Substitutions in an antibody Fv against a DUF1830 protein

The target is a bacterial DUF1830 domain-containing protein: MLKFNLETSFVVCINNQEYQASLEVRKIYQIIPDSRAAEHQFIRVIDESGEDYLYPVAYFVPIELPKAVEVIFA

The starting Fv, with heavy (HC) and light (LC) chains each numbered sequentially: VH: EVQLQQSGPVLVKPGASVKISCKASGYTFTRFDMHWVRQSNGKSLEWIGRIYSIIEEQSYKHNFKDKASLTVDKSSSTAYMELHSLTSEDSAVYYCAREKIYYWGQGTTLTVSS VL: QAVVTQESALTTSPGETVTLTCRSSTGSVSTLNNVNWVQEKPDHLFTGLIAGRYYRFPGVPARFSGSLIGDKAALTITGAQTEDEAIYFCALFYNGVHVFGGGTKLTVL

The two are predicted to dock like this:
Amino acid sequence: MLKFNLETSFVVCINNQEYQASLEVRKIYQIIPDSRAAEHQFIRVIDESGEDYLYPVAYFVPIELPKAVEVIFA
Amino acid sequence: EVQLQQSGPVLVKPGASVKISCKASGYTFTRFDMHWVRQSNGKSLEWIGRIYSIIEEQSYKHNFKDKASLTVDKSSSTAYMELHSLTSEDSAVYYCAREKIYYWGQGTTLTVSS
Amino acid sequence: QAVVTQESALTTSPGETVTLTCRSSTGSVSTLNNVNWVQEKPDHLFTGLIAGRYYRFPGVPARFSGSLIGDKAALTITGAQTEDEAIYFCALFYNGVHVFGGGTKLTVL
């Protein structure tokens, strides 16, 4: 079972309540480590806009990606 | 309904500072950032910066980082932009806009005149 | 410093399809760049239309769509209406900042 930690780089969106303009359920997003956001139960996510935004951590599940998939997020 | 209500027009002399407010309603203020944009002479738009309400983190376009200071008051769901050392070149309409520049305030006209 | 270029003015007629473009001086607009489209109507009424190049905000009419055409971002209005007469801005995301184009004045006659 994967847990959020400092090494987590990708997440799957499992909830988009209040963020329907910004997040799609079942989509994979890259994250940026942010300890201040973590203190408030938020994570910093690079969404489809290419901007980083803060979202509730409970809306995501961490995932490990094969390298071939990771390169499409660079 | 999301609404962003800005403070009224301001007329000041060069060298002054002003603080423009943007009161948000219709959504959870701490779940979104706030962007600030200005429109000079009714033409071009310039992005000034943004602030994340929950952690009060700012980022600025380079030419505005000594001109503007962004803050929030979470208890009143209000974003603020303070503008410093004003010159006539800062005369513009200033807007707040929520996340991805989608919902816009009505604008605040700033006139800097000697 | 990036310069974002848009057509200064375009004219169309009701029912026609019109495409506005948005070009960067620093190179091709890619699928990974943030492209925002914003509409300005009279009395400084600003409304966001498209974010992330393709995402149309709720309440924005379906006739508006975002795309890439060659090395440019594009906003297409399929079946333009008289109320679409407005100024349209794009903004491109570079190095943590948004850079606006000069705006395209769309006239619908």

All structures and effects described here are model predictions, and none has been checked by experiment.

1. Q: What does HC T30L, in CDR-H1, do to the starting design, our first reference? A: The modelled interaction is essentially unchanged. Threonine and leucine both merely graze target F42, so the added hydrophobicity seems to find little use. Threonine stays.

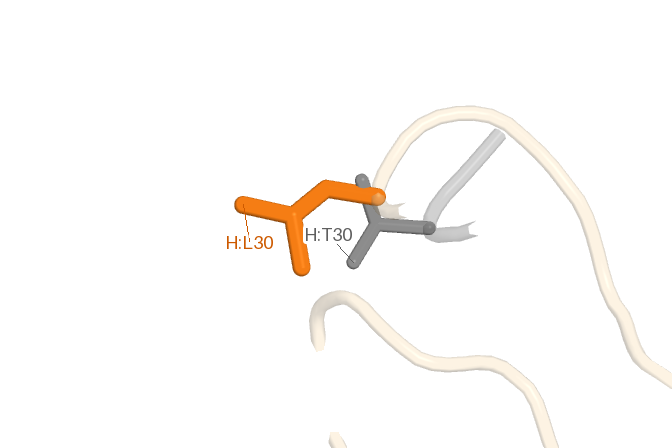
HC T30L, with no target residue near enough to draw; close-ups show old side chains in gray, new ones in orange and target residues in blue. Dashes in these pictures mark polar contacts in a single prediction; the text goes by what most predictions agree on, which may be fewer bonds.

2. Q: How does HC T30I compare with the reference? A: It is predicted to be harmless, but brings no gain and is dropped. Isoleucine keeps threonine's branched shape without the hydroxyl, and remains at the fringe of target F42.

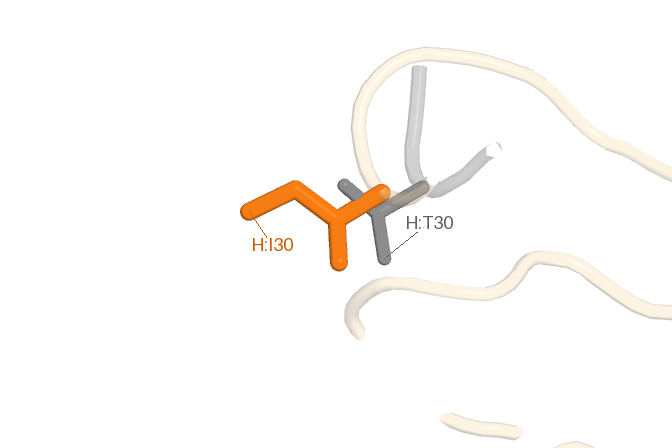
HC T30I, with no target residue in drawing range.

3. Q: What follows from lengthening a CDR-L1 amide with LC N34Q? A: Predicted binding holds steady, and asparagine stays. Glutamine still rests against target S49 but loses the hydrogen bond to its backbone. HC contacts with target S49, Y53 and the D52 backbone also lapse, at no apparent net cost.

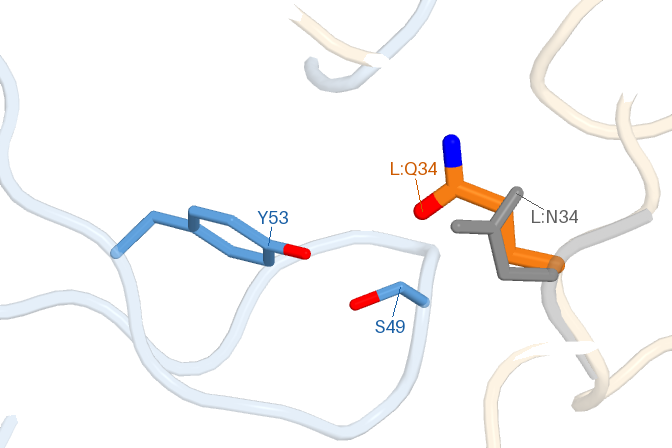
LC N34Q near target S49 and Y53, with the old binder overlaid on the new pose.

4. Q: Does HC R50K, in CDR-H2, matter? A: The substitution is predicted to be harmless, though it is not adopted. Arginine forms a salt bridge and a backbone hydrogen bond with target D52, but lies near the positive target R44. Lysine has no persistent contact, so lost attraction and relieved repulsion may cancel.

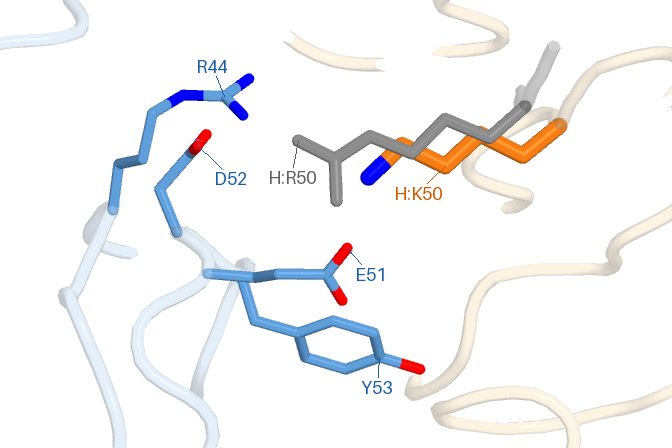
HC R50K beside target R44, E51, D52 and Y53.

5. Q: What happens when HC Y52F removes a hydroxyl from CDR-H2? A: The modelled interaction gets stronger, and this mutant becomes the reference. The ring still lies against target Y53 and L54, although its hydrogen bond to the L54 backbone is gone. HC D33 gains hydrogen bonds to target Y53 and HC R31 meets target P56, while HC R50 and E99 lose hydrogen bonds. Removing the hydroxyl may let the neighbouring loop settle more favorably.

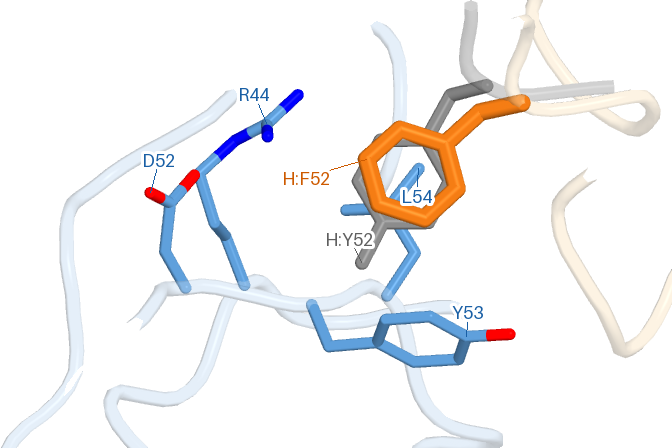
HC Y52F among target R44, D52, Y53 and L54.

6. Q: What does shortening a side chain with LC N34S do? A: Little changes in predicted strength, so the reference stands. Serine keeps touching target S49 but gives up the hydrogen bonds to that residue's backbone and to target E51. New packing between LC N33 and target G50 may compensate.

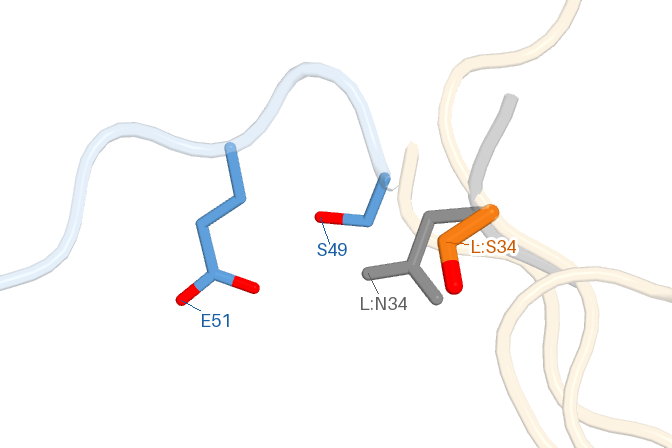
LC N34S beside target S49 and E51.

7. Q: How does HC T30I fare now that HC F52 is present? A: This time it is predicted to be harmful and is rejected. Either side chain only brushes target F42, so the contacts do not explain the result.

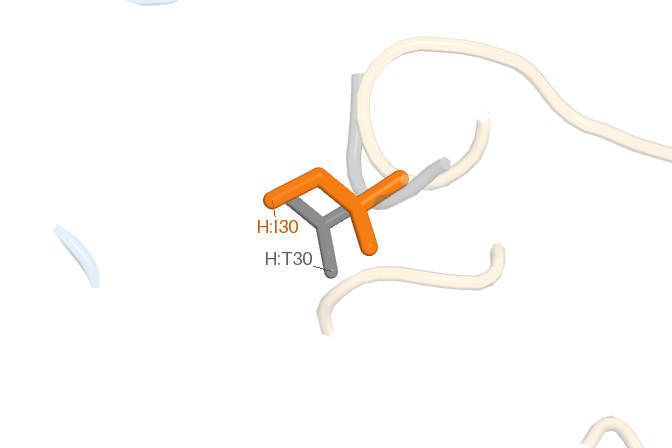
HC T30I, with no target residue close enough to show.

8. Q: What comes of pairing HC I54L in CDR-H2 with HC K100W in CDR-H3? A: The modelled interaction gets much weaker, and neither is kept. Leucine preserves the packing against target H40 and F42. Tryptophan trades lysine's salt bridges to target D47 and E51, and its hydrogen bond to S49, for packing against target A21, S22 and Y53. HC D33 also loses its hydrogen bonds to target Y53. The missing charge is the likelier cause, but this mutant cannot separate the two substitutions.

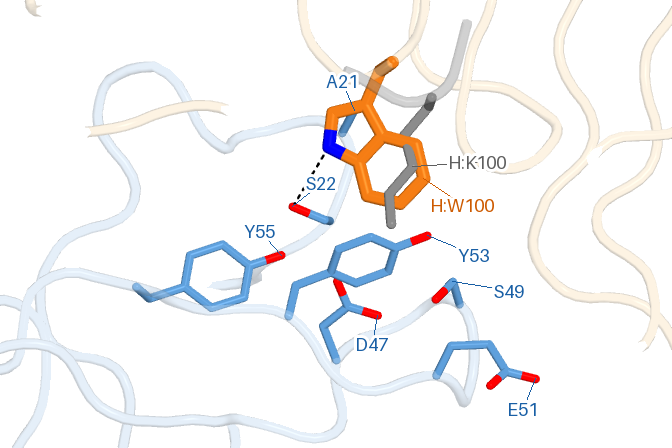
HC K100W with target residues including A21, S22, D47, E51 and Y53.

9. Q: What is the effect of LC H98W, in CDR-L3? A: It is predicted to be harmless, with no gain to carry forward. Histidine scarcely reaches target E51, and tryptophan finds no lasting partner. LC N33 picks up contacts with target E48, without evident benefit.

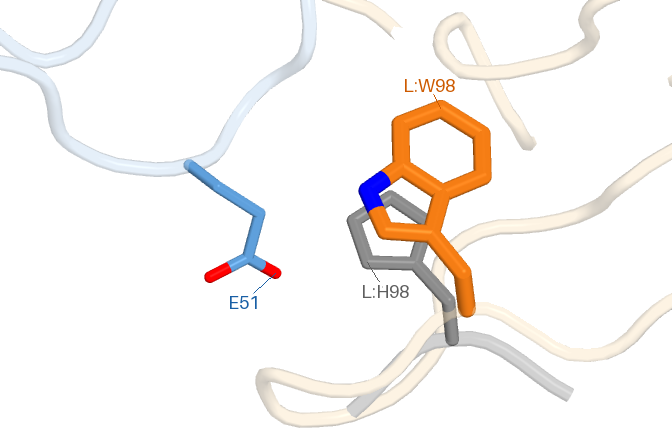
LC H98W near target E51.

10. Q: How does the design respond to HC R31V, in CDR-H1? A: The modelled interaction weakens, so arginine stays. The backbone hydrogen bond to target Y19 survives, but contact with target F42 replaces the packing on P56 and the hydrogen bond to Y59. HC K100 also loses its salt bridge to target E51. Valine probably lacks the reach and polar tip this site favors.

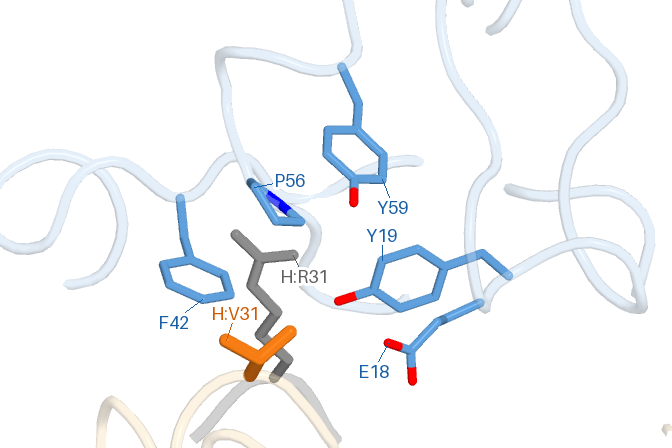
HC R31V amid target E18, Y19, F42, P56 and Y59.

11. Q: What if HC F52W enlarges the CDR-H2 ring? A: This is predicted to be harmful, and phenylalanine remains. Tryptophan holds on to target L54 but loses Y53, and the bridge from HC K100 to target E51 breaks. Of the aromatics tried, the smallest and least polar appears to fit best.

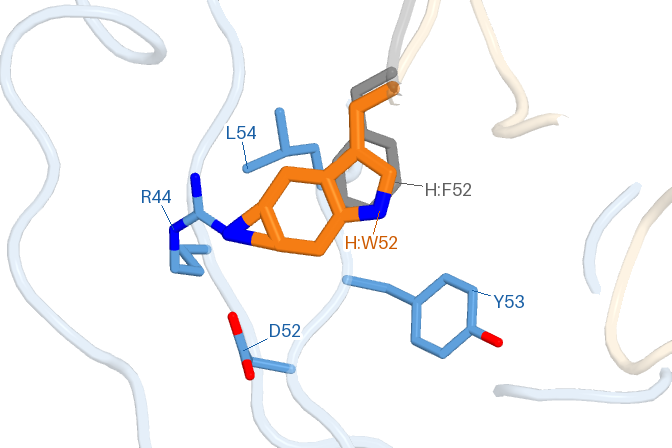
HC F52W among target R44, D52, Y53 and L54.

12. Q: What does HC F32V, in CDR-H1, change? A: The modelled interaction gets weaker, and the mutant is set aside. Phenylalanine lies against target E18 and Y19, whereas valine only skims Y19 and Y53, probably being too short to fill the space. HC D33 also ends up near the like-charged target E51.

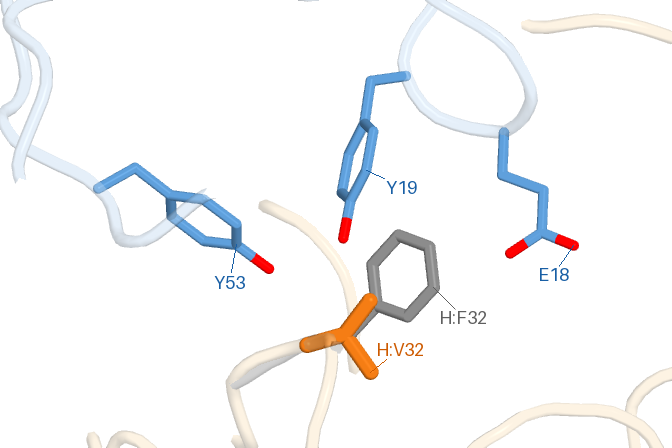
HC F32V beside target E18, Y19 and Y53.

13. Q: What results when HC D33A removes a carboxylate from CDR-H1? A: The substitution is predicted to be helpful and joins the reference. Alanine still contacts target Y53, though without aspartate's hydrogen bonds. HC H35 now bonds to that tyrosine, and HC R50 gains a salt bridge and hydrogen bond with target D52, while HC K100 loses its bridge to target E51. Shedding a negative charge near this acidic strand plausibly outweighs the losses.

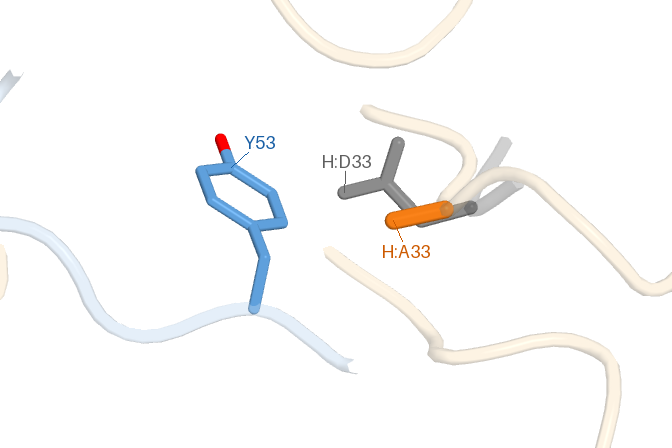
HC D33A against target Y53.

14. Q: How do LC F93W and LC H98W behave together in CDR-L3? A: The modelled interaction gets stronger, and both enter the reference. LC W93 covers target G50 and E51 as phenylalanine did. LC W98 keeps histidine's packing and hydrogen bond with target E51 and also reaches S49. HC A33 and E99 gain hydrogen bonds to target Y53 and S22, respectively, while HC H35 loses its own. Larger rings may cover this stretch more fully. LC H98W alone was neutral in an earlier reference, so neither substitution can take sole credit.

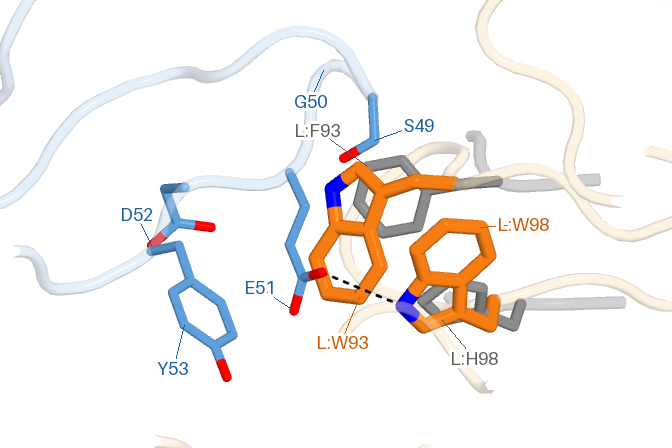
LC F93W and H98W along target S49 to Y53.

15. Q: What does a different aromatic, LC W98Y, do? A: It is predicted to be very harmful, so tryptophan stays. Tyrosine loses the packing on target S49 and the hydrogen bond to E51, which it now hardly touches. HC K100 also stops hydrogen bonding to target S49. Beside LC W93, the indole's shape and NH donor may fit in a way that a phenol cannot.

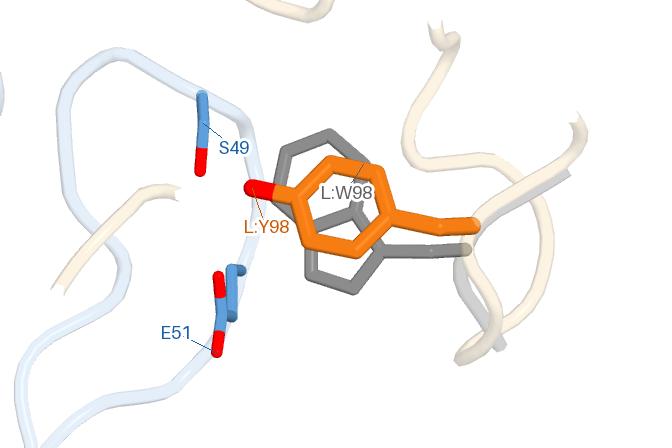
LC W98Y near target S49 and E51.

16. Q: What follows from the charge reversal HC K100D? A: The modelled interaction becomes far weaker, and lysine is retained. The salt bridges to target D47 and E51 vanish along with the S49 contacts, leaving aspartate only glancing target A21. A short acid is presumably repelled by this acidic patch, which also supports lost charge as the explanation for mutant 8.

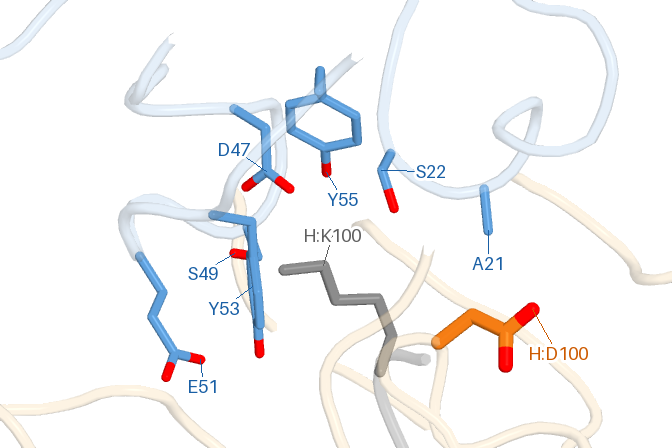
HC K100D with target residues including A21, D47, S49 and E51.

17. Q: How does HC F32M fare? A: Predicted binding is about level, and the reference is unchanged. Methionine reproduces the ring's packing against target E18 and Y19, although HC E99 loses its hydrogen bond to target S22. Set beside the valine result, this suggests that reach matters more here than aromaticity.

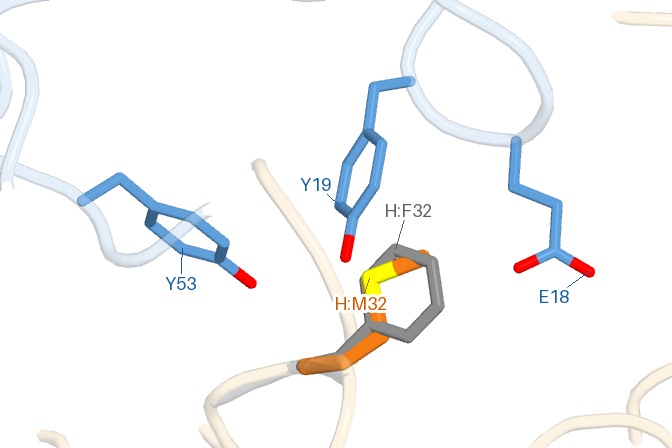
HC F32M beside target E18, Y19 and Y53.

The best design carries HC D33A, HC Y52F, LC F93W and LC H98W. Its interface is confidently predicted, and its modelled interaction is much stronger than the starting design's.

Final sequence: VH: EVQLQQSGPVLVKPGASVKISCKASGYTFTRFAMHWVRQSNGKSLEWIGRIFSIIEEQSYKHNFKDKASLTVDKSSSTAYMELHSLTSEDSAVYYCAREKIYYWGQGTTLTVSS VL: QAVVTQESALTTSPGETVTLTCRSSTGSVSTLNNVNWVQEKPDHLFTGLIAGRYYRFPGVPARFSGSLIGDKAALTITGAQTEDEAIYFCALWYNGVWVFGGGTKLTVL

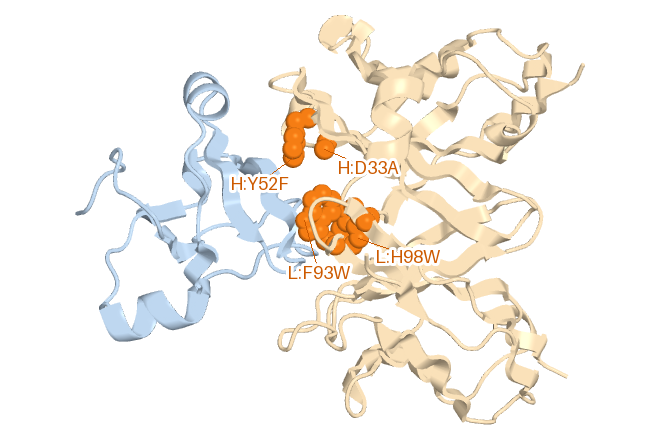
The final complex, with the target pale blue, the binder pale orange and the substituted side chains as orange spheres.

The predictions favor a binder built around the target's stretch from D47 to L54. They call for a positive side chain at HC 100 facing target D47 and E51, and paired tryptophans at LC 93 and 98 over target S49 to E51. Small, neutral alanine at HC 33 suits target Y53, and phenylalanine at HC 52 covers both Y53 and L54. Around target E18, Y19 and Y59, they favor long, polar arginine at HC 31 and a sizeable hydrophobe, phenylalanine or methionine, at HC 32.

LC 34 and HC 50 appear to tolerate conservative changes, while extra hydrophobicity at HC 30 offers no predicted gain. The models argue against acids at HC 33 or 100, valine at HC 31 or 32, tryptophan at HC 52, and tyrosine at LC 98 alongside LC W93.